# Substitutions in a minibinder against a Thermus PEGA domain protein

The starting design is a 93-residue minibinder, one strand followed by three helices, modelled against a PEGA domain protein from Thermus.

Target sequence: MRTWILALLILVGGVAPAQSAASVGVGIRIPAVVGLRLAEVEGPMVSALELGPGVHTLRLVANTQWELRVEVEGQALLANLSLQAGTHVLSGRGRLTLTLEVPPGSRVRLKVALAGIS

Starting design: SSITLSFDPENDDKGFVKELEKDMKEILELLEELAKKDKIEKIKKVFEEIRKIIEKNALKLVEETEADDGDDINIEILKYILKMLFEIIKALA

In silico complex, binder last:
Amino acid sequence: MRTWILALLILVGGVAPAQSAASVGVGIRIPAVVGLRLAEVEGPMVSALELGPGVHTLRLVANTQWELRVEVEGQALLANLSLQAGTHVLSGRGRLTLTLEVPPGSRVRLKVALAGIS
Amino acid sequence: SSITLSFDPENDDKGFVKELEKDMKEILELLEELAKKDKIEKIKKVFEEIRKIIEKNALKLVEETEADDGDDINIEILKYILKMLFEIIKALA
């Protein structure tokens, strides 16, 4: 894992010759973001969803590392992985599409957050 | 003068720095011309406005980028930022 900073130099020209160049620090940083949405729903990405019975296609959008907290009441199937009642944490990086199946009588709460920022 | 253009620092261990090197050199030349014309405050304003645009629209930009990996997404957003910078700075020169 490497860190780098692009450095561009601007000399203060057109003043007196042979003067020391002034340094002007400017920068653009791409912020770390994460969001969650159902594929069939138009609208803004959210950080949390609550889902009842059905088959849902989840779209997770991120430009960095994330954690997805999955709180299951009853049972659920996430990307063909059987989840019992309780809290499950998944982690990843970048974009991901997942299928979530919630049987009748079950409910799932999802919450996504950035990870690895420490 | 020096200008620092930072990405997400943990994602720049690939060769994309070389890919963008020509664009960055062109932007530097335009910034140097603006600095010769005593337009350093305009340069600062341009960068502040672009930063605001990126912060306000970051999630939408990430959603609209077709790459899947976070490093590739950030590279595409940086290309978009450099295009925006080039157009604005060229118009000021």
């Amino acid at each position: 894992m490497r860190t780098w900073i692009l450095a561009l130099l601007i000399l203060v020209g057109g003043v007196a010759p042979a003067q020391s160049a002034a340094s002007v620090g400017v920068g653009i940083r791409i912020p770390a973001v994460v969001g969650l949405r159902l594929a069939e729903v138009e609208g803004p990405m959210v950080s949390a969803l609550e889902l009842g019975p059905g088959v849902h296609t989840l779209r997770l959008v991120a430009n960095t590392q994330w954690e997805l907290r999955v709180e299951v009441e009853g049972q659920a199937l996430l990307a063909n992985l059987s989840l019992q009642a309780g809290t499950h944490v998944l982690s990843g990086r970048g974009r991901l599409t997942l299928t979530l199946e919630v049987p009748p009588g079950s409910r799932v709460r999802l919450k996504v957050a950035l990870a690895g920022i420490s | 003068s020096s200008i620092t253009l930072s990405f997400d620092p943990e994602n720049d261990d690939k060769g994309f720095v070389k890919e963008l090197e020509k664009d960055m050199k062109e932007i530097l030349e335009l910034l140097e011309e603006l600095a010769k014309k005593d337009k350093i405050e305009k340069i600062k304003k341009v960068f502040e406005e672009i930063r605001k645009i990126i912060e306000k629209n970051a999630l939408k930009l990430v959603e609209e980028t077709e790459a899947d990996d976070g490093d590739d997404i950030n590279i595409e957003i940086l290309k978009y930022i450099l295009k925006m910078l080039f157009e604005i700075i060229k118009a000021l020169a």

The binder's strand pairs with the backbone of target V24, V26 and I28. Helix 2 runs along a largely hydrophobic surface from target V24 to V61, the following loop holds target R95, and helix 3 covers target I30 and N63.

Every binding verdict comes from a predicted interface, so structures and outcomes alike are computed, not measured. Each step modifies the parent sequence, the best design so far, and its substitutions are dropped unless stated otherwise.

## Step 1: K36P, E55W, A58Y

In helix 2, binder A58 rests on target P31 and E55 grazes it; K36 in helix 1 has no stable contact. The predicted verdict is a severely impaired binder. No reliable pose emerges, perhaps because the aromatics crowd target P31 or proline disturbs the helix.

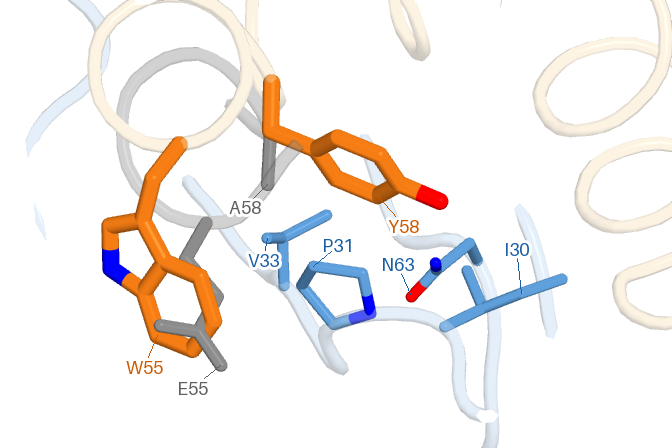
A58Y and E55W near target P31 and V33, with old side chains gray, new ones orange and target residues blue. These views use one predicted model apiece and draw its polar contacts as dashes; the text goes by what most predictions agree on, which may be fewer bonds.

## Step 2: D8I, E10F, E63Y

Binder E63 forms a salt bridge with target R37, while D8 and E10 make little contact. The variant is predicted to underperform the parent sequence. Y63 hydrogen-bonds to target R37 without the charge pairing, and I8 and F10 reach target I5 to A7. These hydrophobic contacts may draw the strand from its original pairing, which is lost.

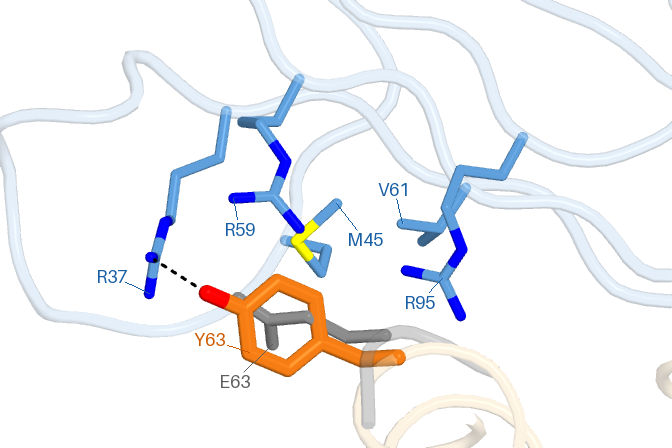
E63Y beside target R37, M45 and V61.

## Step 3: F7Y, I77L

Binder F7, on the strand, lies against target L6, and I77 in helix 3 against target I30. The substitutions are expected to weaken binding greatly. The binder cannot be placed reliably, so contacts do not explain why such modest changes cost so much.

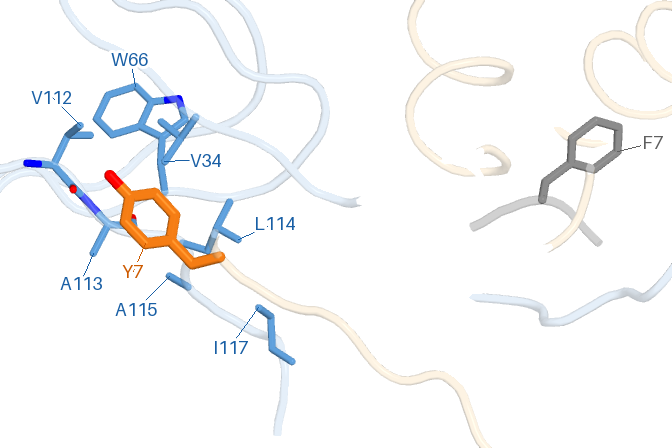
F7Y, overlaid on the parent pose, with target V34, W66 and L114.

## Step 4: T4V, I54L, D71Y

Binder T4 pairs with target V26, I54 skims target R29 and P31, and D71 forms a salt bridge with target R93. This form performs far worse than the parent sequence in prediction. No dependable pose remains; removing the charge at binder position 71 is one possible cause.

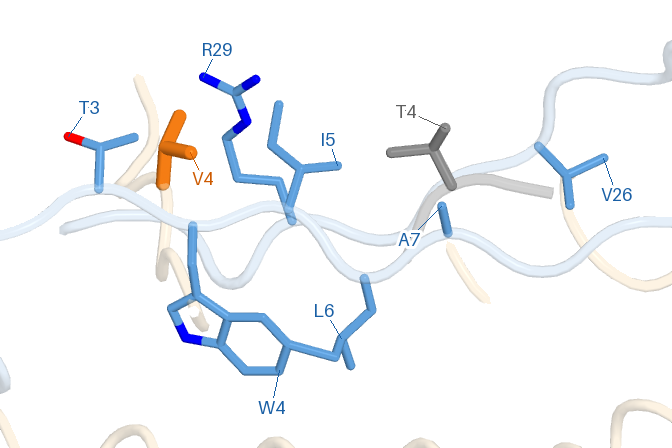
T4V, overlaid on the parent pose, with target L6, A7 and V26.

## Step 5: V17L, L28Q, E32F

In helix 1, binder L28 contacts target L8, while V17 and E32 brush target L6 and I10. The computed verdict is an impaired binder. Q28 bonds to the target L9 backbone and F32 meets target L11 and V12, but the pose shifts. The new contacts apparently fail to offset the lost strand pairing.

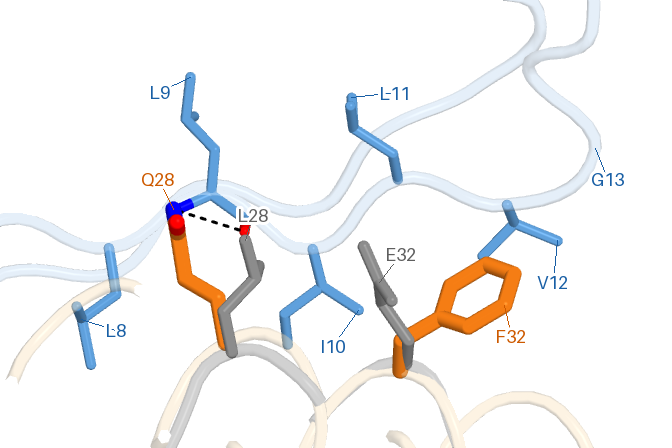
L28Q and E32F along target L8 to V12.

## Step 6: F47I, A58I

In helix 2, binder F47 spans target V26, G27 and I28, and A58 meets target P31. The variant is predicted to fall far short of the parent sequence. I58 adds target V33, but I47 loses contact and the strand moves to target I30 and A32. Isoleucine probably lacks the ring's reach.

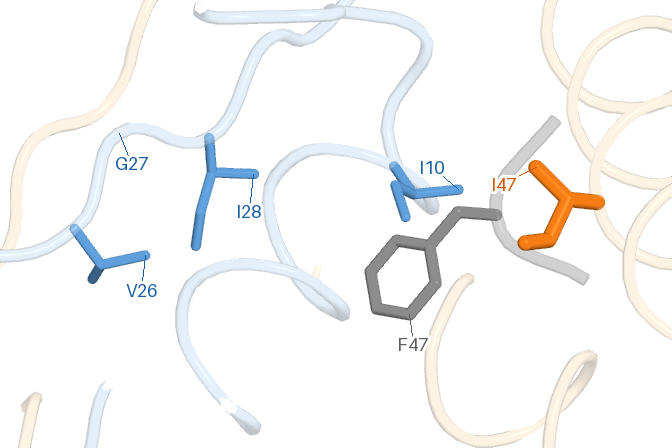
F47I with target V26, G27 and I28.

## Step 7: F7M, E10Q, M24S

Binder F7 and M24 both contact target L6, and E10 grazes the target's N-terminus. These changes are expected to weaken binding. M7 meets target W4, S24 makes no lasting contact, and the strand shifts to target L11. Small, polar serine may be a poor replacement for methionine's hydrophobic packing.

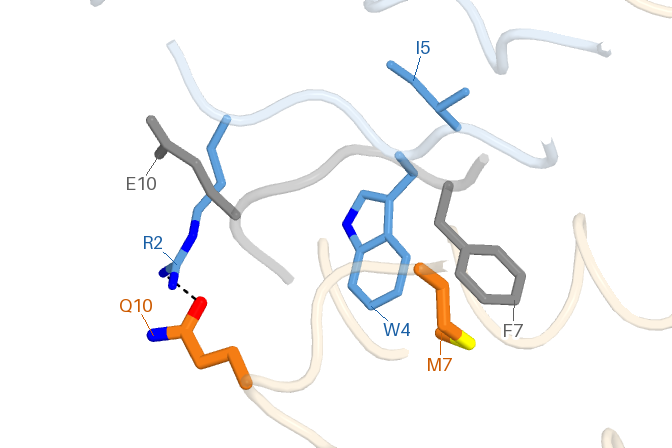
F7M and E10Q near target R2 and W4, with the old binder overlaid on the new pose.

## Step 8: K36S, F47L

Binder K36 has no stable target partner, whereas F47 covers target V26 to I28. In the model, this form performs far worse than the parent sequence. L47 only brushes target I28, and part of the strand pairing goes. Together with step 6, this suggests that the surface around target G27 needs a broad, flat ring, though neither step isolates it.

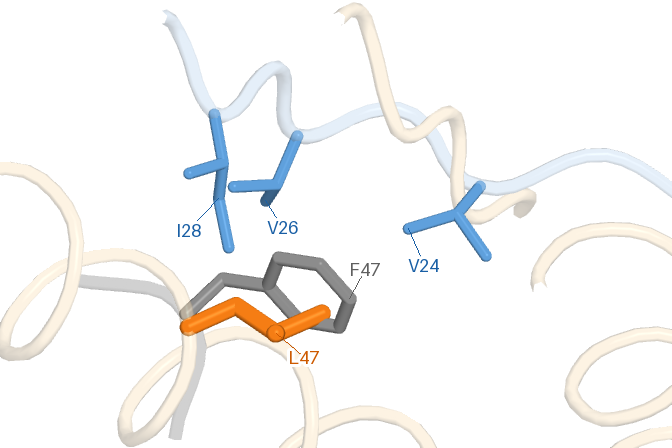
F47L near target V26 and I28, with the old binder overlaid on the new pose.

## Step 9: E55A, L59I, I73P

Binder L59 sits on target V33 to G35 and M45, I73 touches target N63, and E55 skims target P31. The prediction is a heavily impaired binder. The pose changes, with I59 missing target G35 and P73 out of contact. Proline may distort helix 3, or the branched isoleucine may fit poorly.

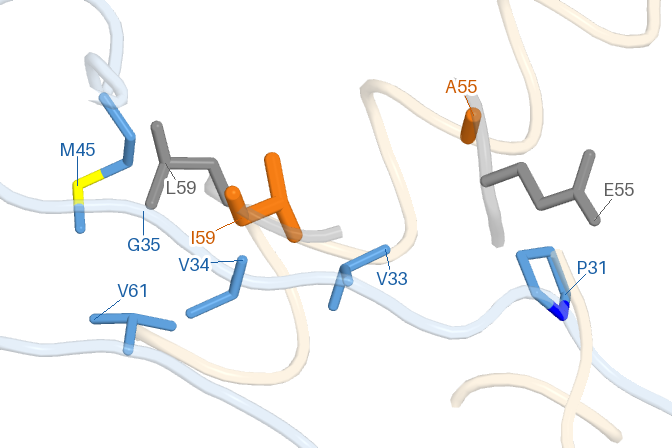
L59I and E55A beside target P31, V33 and M45.

## Step 10: S2H, G70P

Binder S2 pairs with target V24 and touches target L9; G70, at the start of helix 3, grazes target N63 and G94. The variant is predicted to outbind the parent sequence, and both substitutions are carried forward. H2 now pairs with target L11 as the old strand pairing disappears, and P70 nestles against target N63, T64, R93 and G94. Proline suits a helix's first turn and plausibly adds both rigidity and packing, although its share cannot be separated from histidine's.

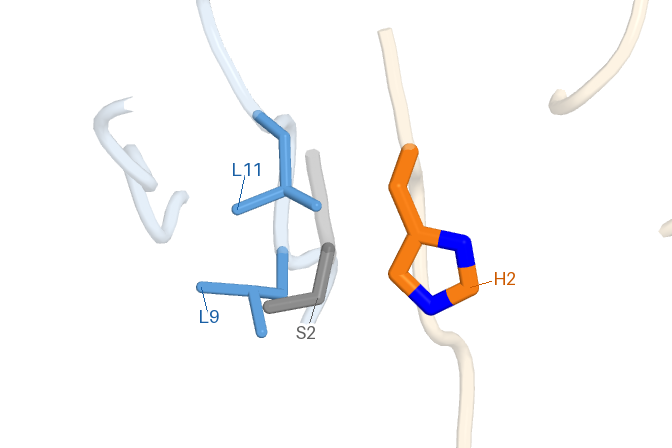
S2H beside target L9 and L11, with the old binder overlaid on the new pose.

## Step 11: D8E, N11E, T65S

Binder D8 lacks a steady partner, N11 touches target R2, and T65 bonds through its backbone to target R95. The substitutions are expected to leave binding about as is. S65 keeps that bond, which needs no particular side chain. E11 releases target R2 but binder D12 engages it, so gains and losses may cancel.

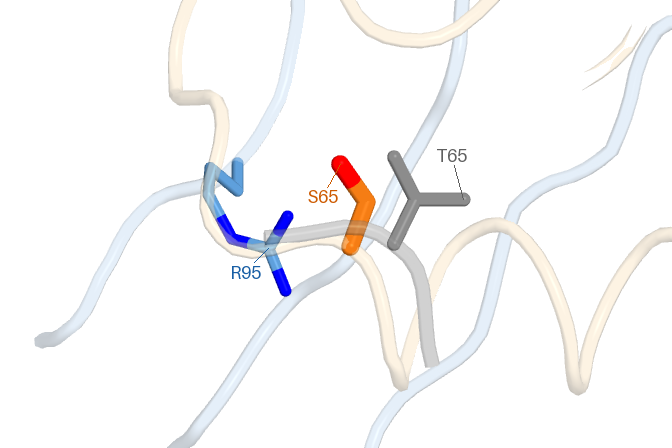
T65S beside target R95.

## Step 12: F7I, N11E, R51S

Binder F7 now lies on target W4, N11 touches target R2, and R51 bonds to the target G27 backbone. This form performs better in prediction and becomes the parent sequence. I7 and E11 make little contact, but S51 fits against target I28 and binder D8 pairs with target I5. Smaller side chains at 7 and 51 may let strand and helix settle closer.

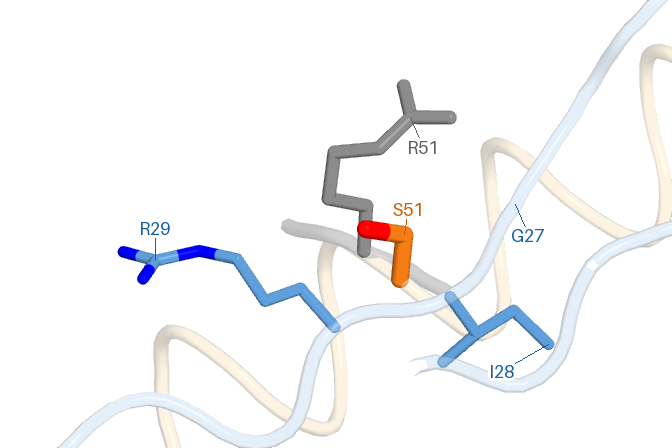
R51S beside target G27, I28 and R29.

## Step 13: S6A, D69Y

Binder S6 pairs with target A7, and loop residue D69 forms a salt bridge with target R93. The predicted verdict is an equivalent binder. A6 retains the backbone bond, while Y69 only skims target R93. New packing elsewhere, including binder I54 on target I28, may compensate.

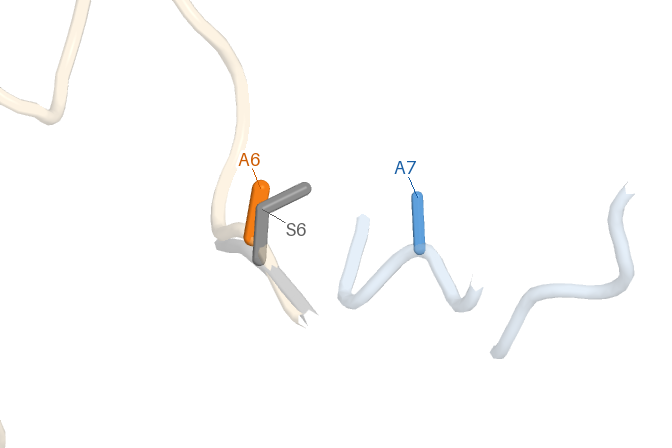
S6A opposite target A7.

## Step 14: F16I, I73V

Binder F16 in helix 1 contacts target W4, and I73 lightly touches target A62 and N63. The variant is predicted to trail the parent sequence by a wide margin. No trustworthy pose results; losing aromatic packing on target W4, or support within the binder's fold, could be responsible.

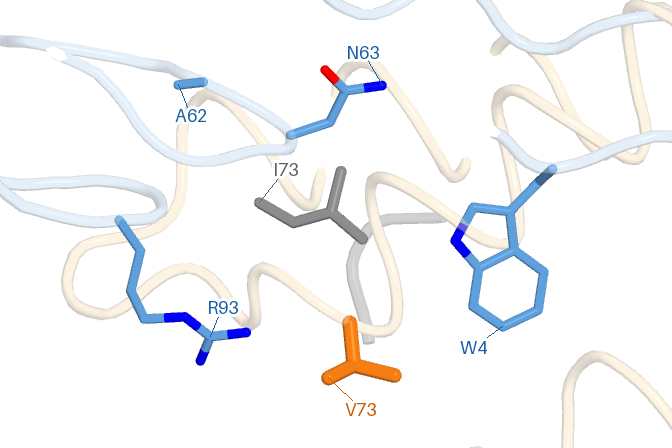
I73V, overlaid on the parent pose, near target A62 and N63.

## Step 15: L5F, D8E, P70A

Binder L5 lies on target L6 and L8, D8 pairs with target I5, and P70 meets target N63, T64, R93 and G94. The changes are expected to weaken binding. F5 and E8 disengage, and A70 loses target T64 and G94. Phenylalanine may unseat the strand, and alanine offers less surface than proline.

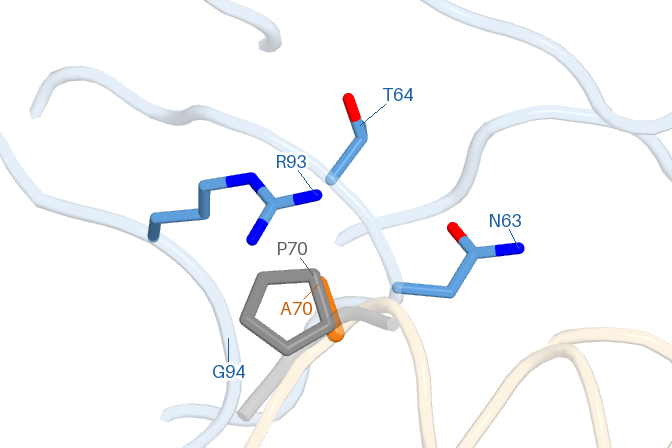
P70A among target N63, T64, R93 and G94.

## Step 16: D8E, T65S, L78M

Binder D8 and T65 make backbone bonds to target I5 and R95, while L78 in helix 3 scarcely reaches target L6 and I30. This form is modelled to perform better than the parent sequence, and all three substitutions are kept. Both bonds persist, and M78 now packs against target L6 and I30. Methionine's longer, flexible chain is a likely contributor, though it is not tested alone.

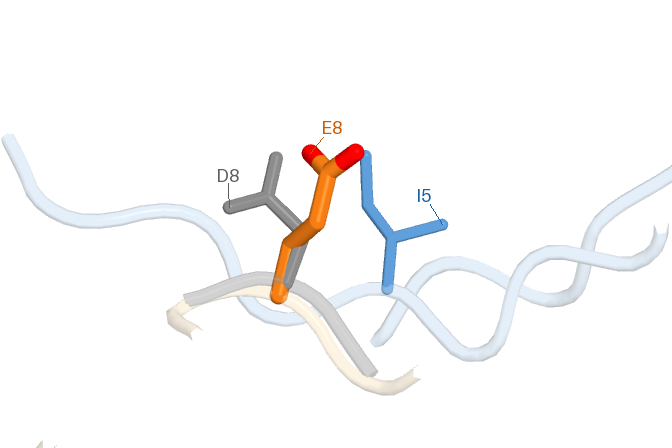
D8E opposite target I5.

## Step 17: I7Y, I54F, M78W

Binder I7 grazes target I5 and L6, I54 skims target I28 to P31, and M78 bridges target L6 and I30. The computed verdict is a greatly impaired binder. Y7 meets target L6 and W78 adds target W4 and I5, but binder E8 loses its pairing. The added bulk probably pushes the strand out of place.

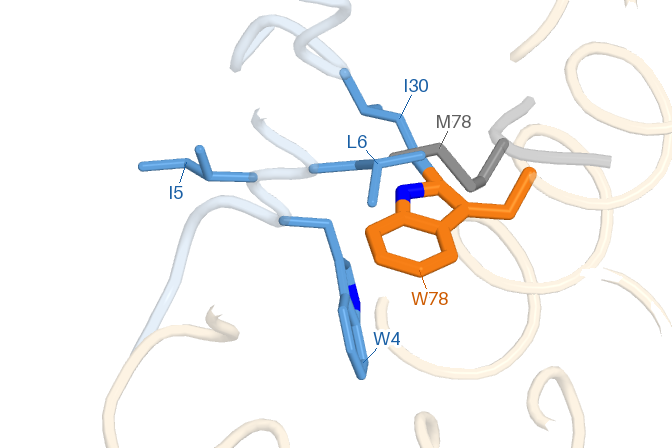
M78W among target W4, I5, L6 and I30.

## Step 18: E10D, K44I, V62A

Binder E10 has no steady contact, K44 touches target V24 and V26, and V62 packs against target V33 and V61 to N63. The variant is predicted to outbind the parent sequence and replaces it. D10 stays free, I44 contacts target V24, and A62 keeps only its backbone bond to target R95. Binder L59 and E63 gain target G35 and V61, so alanine may let helix 2 seat more closely, while isoleucine plausibly suits its nonpolar partner.

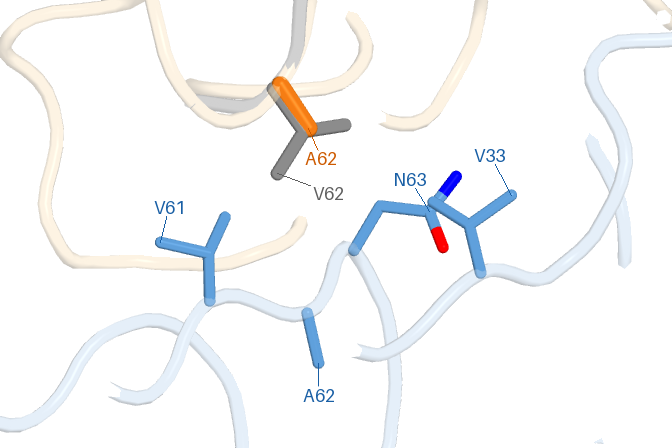
V62A beside target V33, V61, A62 and N63.

## Step 19: E8R, S51T, I81M

Binder E8 pairs with target I5, S51 touches target I28, and I81 covers target I28 and I30. The substitutions are expected to weaken binding sharply. R8 keeps its pairing, T51 bonds to the target G27 backbone, and M81 trades target I30 for L6. Salt bridges to target R2 and R29 disappear, possibly through added positive charge and altered packing.

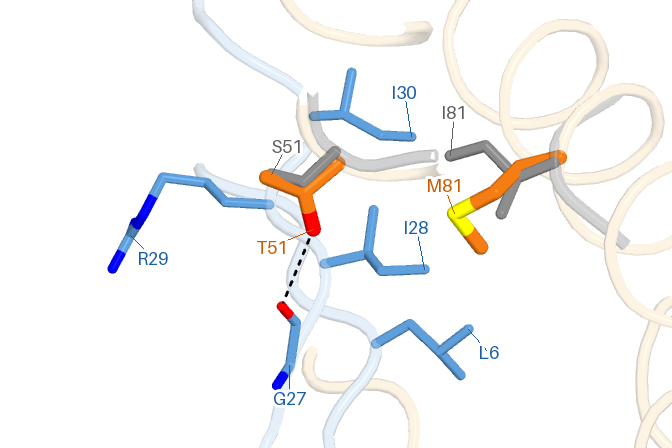
I81M and S51T near target L6, G27, I28 and I30.

## The resulting design and the target's preferences

The best design comes from step 18 and is predicted to bind far better than the start, with a confidently modelled interface. It carries S2H, F7I, D8E, E10D, N11E, K44I, R51S, V62A, T65S, G70P and L78M.

Final design: SHITLSIEPDEDDKGFVKELEKDMKEILELLEELAKKDKIEKIIKVFEEISKIIEKNALKLAEESEADDPDDINIEIMKYILKMLFEIIKALA

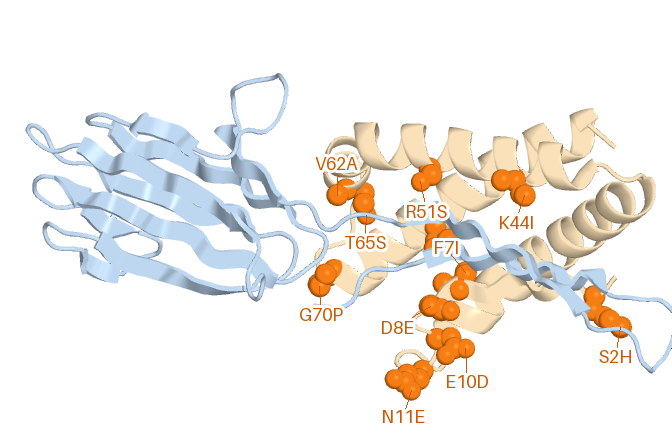
The final complex, with the target pale blue, the binder pale orange and side chains that differ from the start as orange spheres.

Because the substitutions come in groups, preferences at single positions remain inferences. The predictions favor a binder strand whose positions 2, 4, 6 and 8 pair with target L11, L9, A7 and I5. Beside it, they favor hydrophobic cover: aromatic F16 on target W4, aromatic F47 across target V26 to I28, L5 and M24 on target L6, flexible M78 between target L6 and I30, I77 and I81 on target I30, and L59 on target V33 to G35.

They also favor small residues at binder positions 51, 58 and 62, proline at 70, and a loop whose backbone holds target R95. Acidic binder residues 11, 55, 63, 68 and 69 meet target R2, R29, R37, R95 and R93, although the last pairing appears dispensable. The changes to avoid are those seen in designs predicted to be weaker: aliphatic replacements for binder F16 or F47, larger aromatics at 5, 7, 54, 58 or 78, polar residues at 24 or 28, and proline at 36 or 73.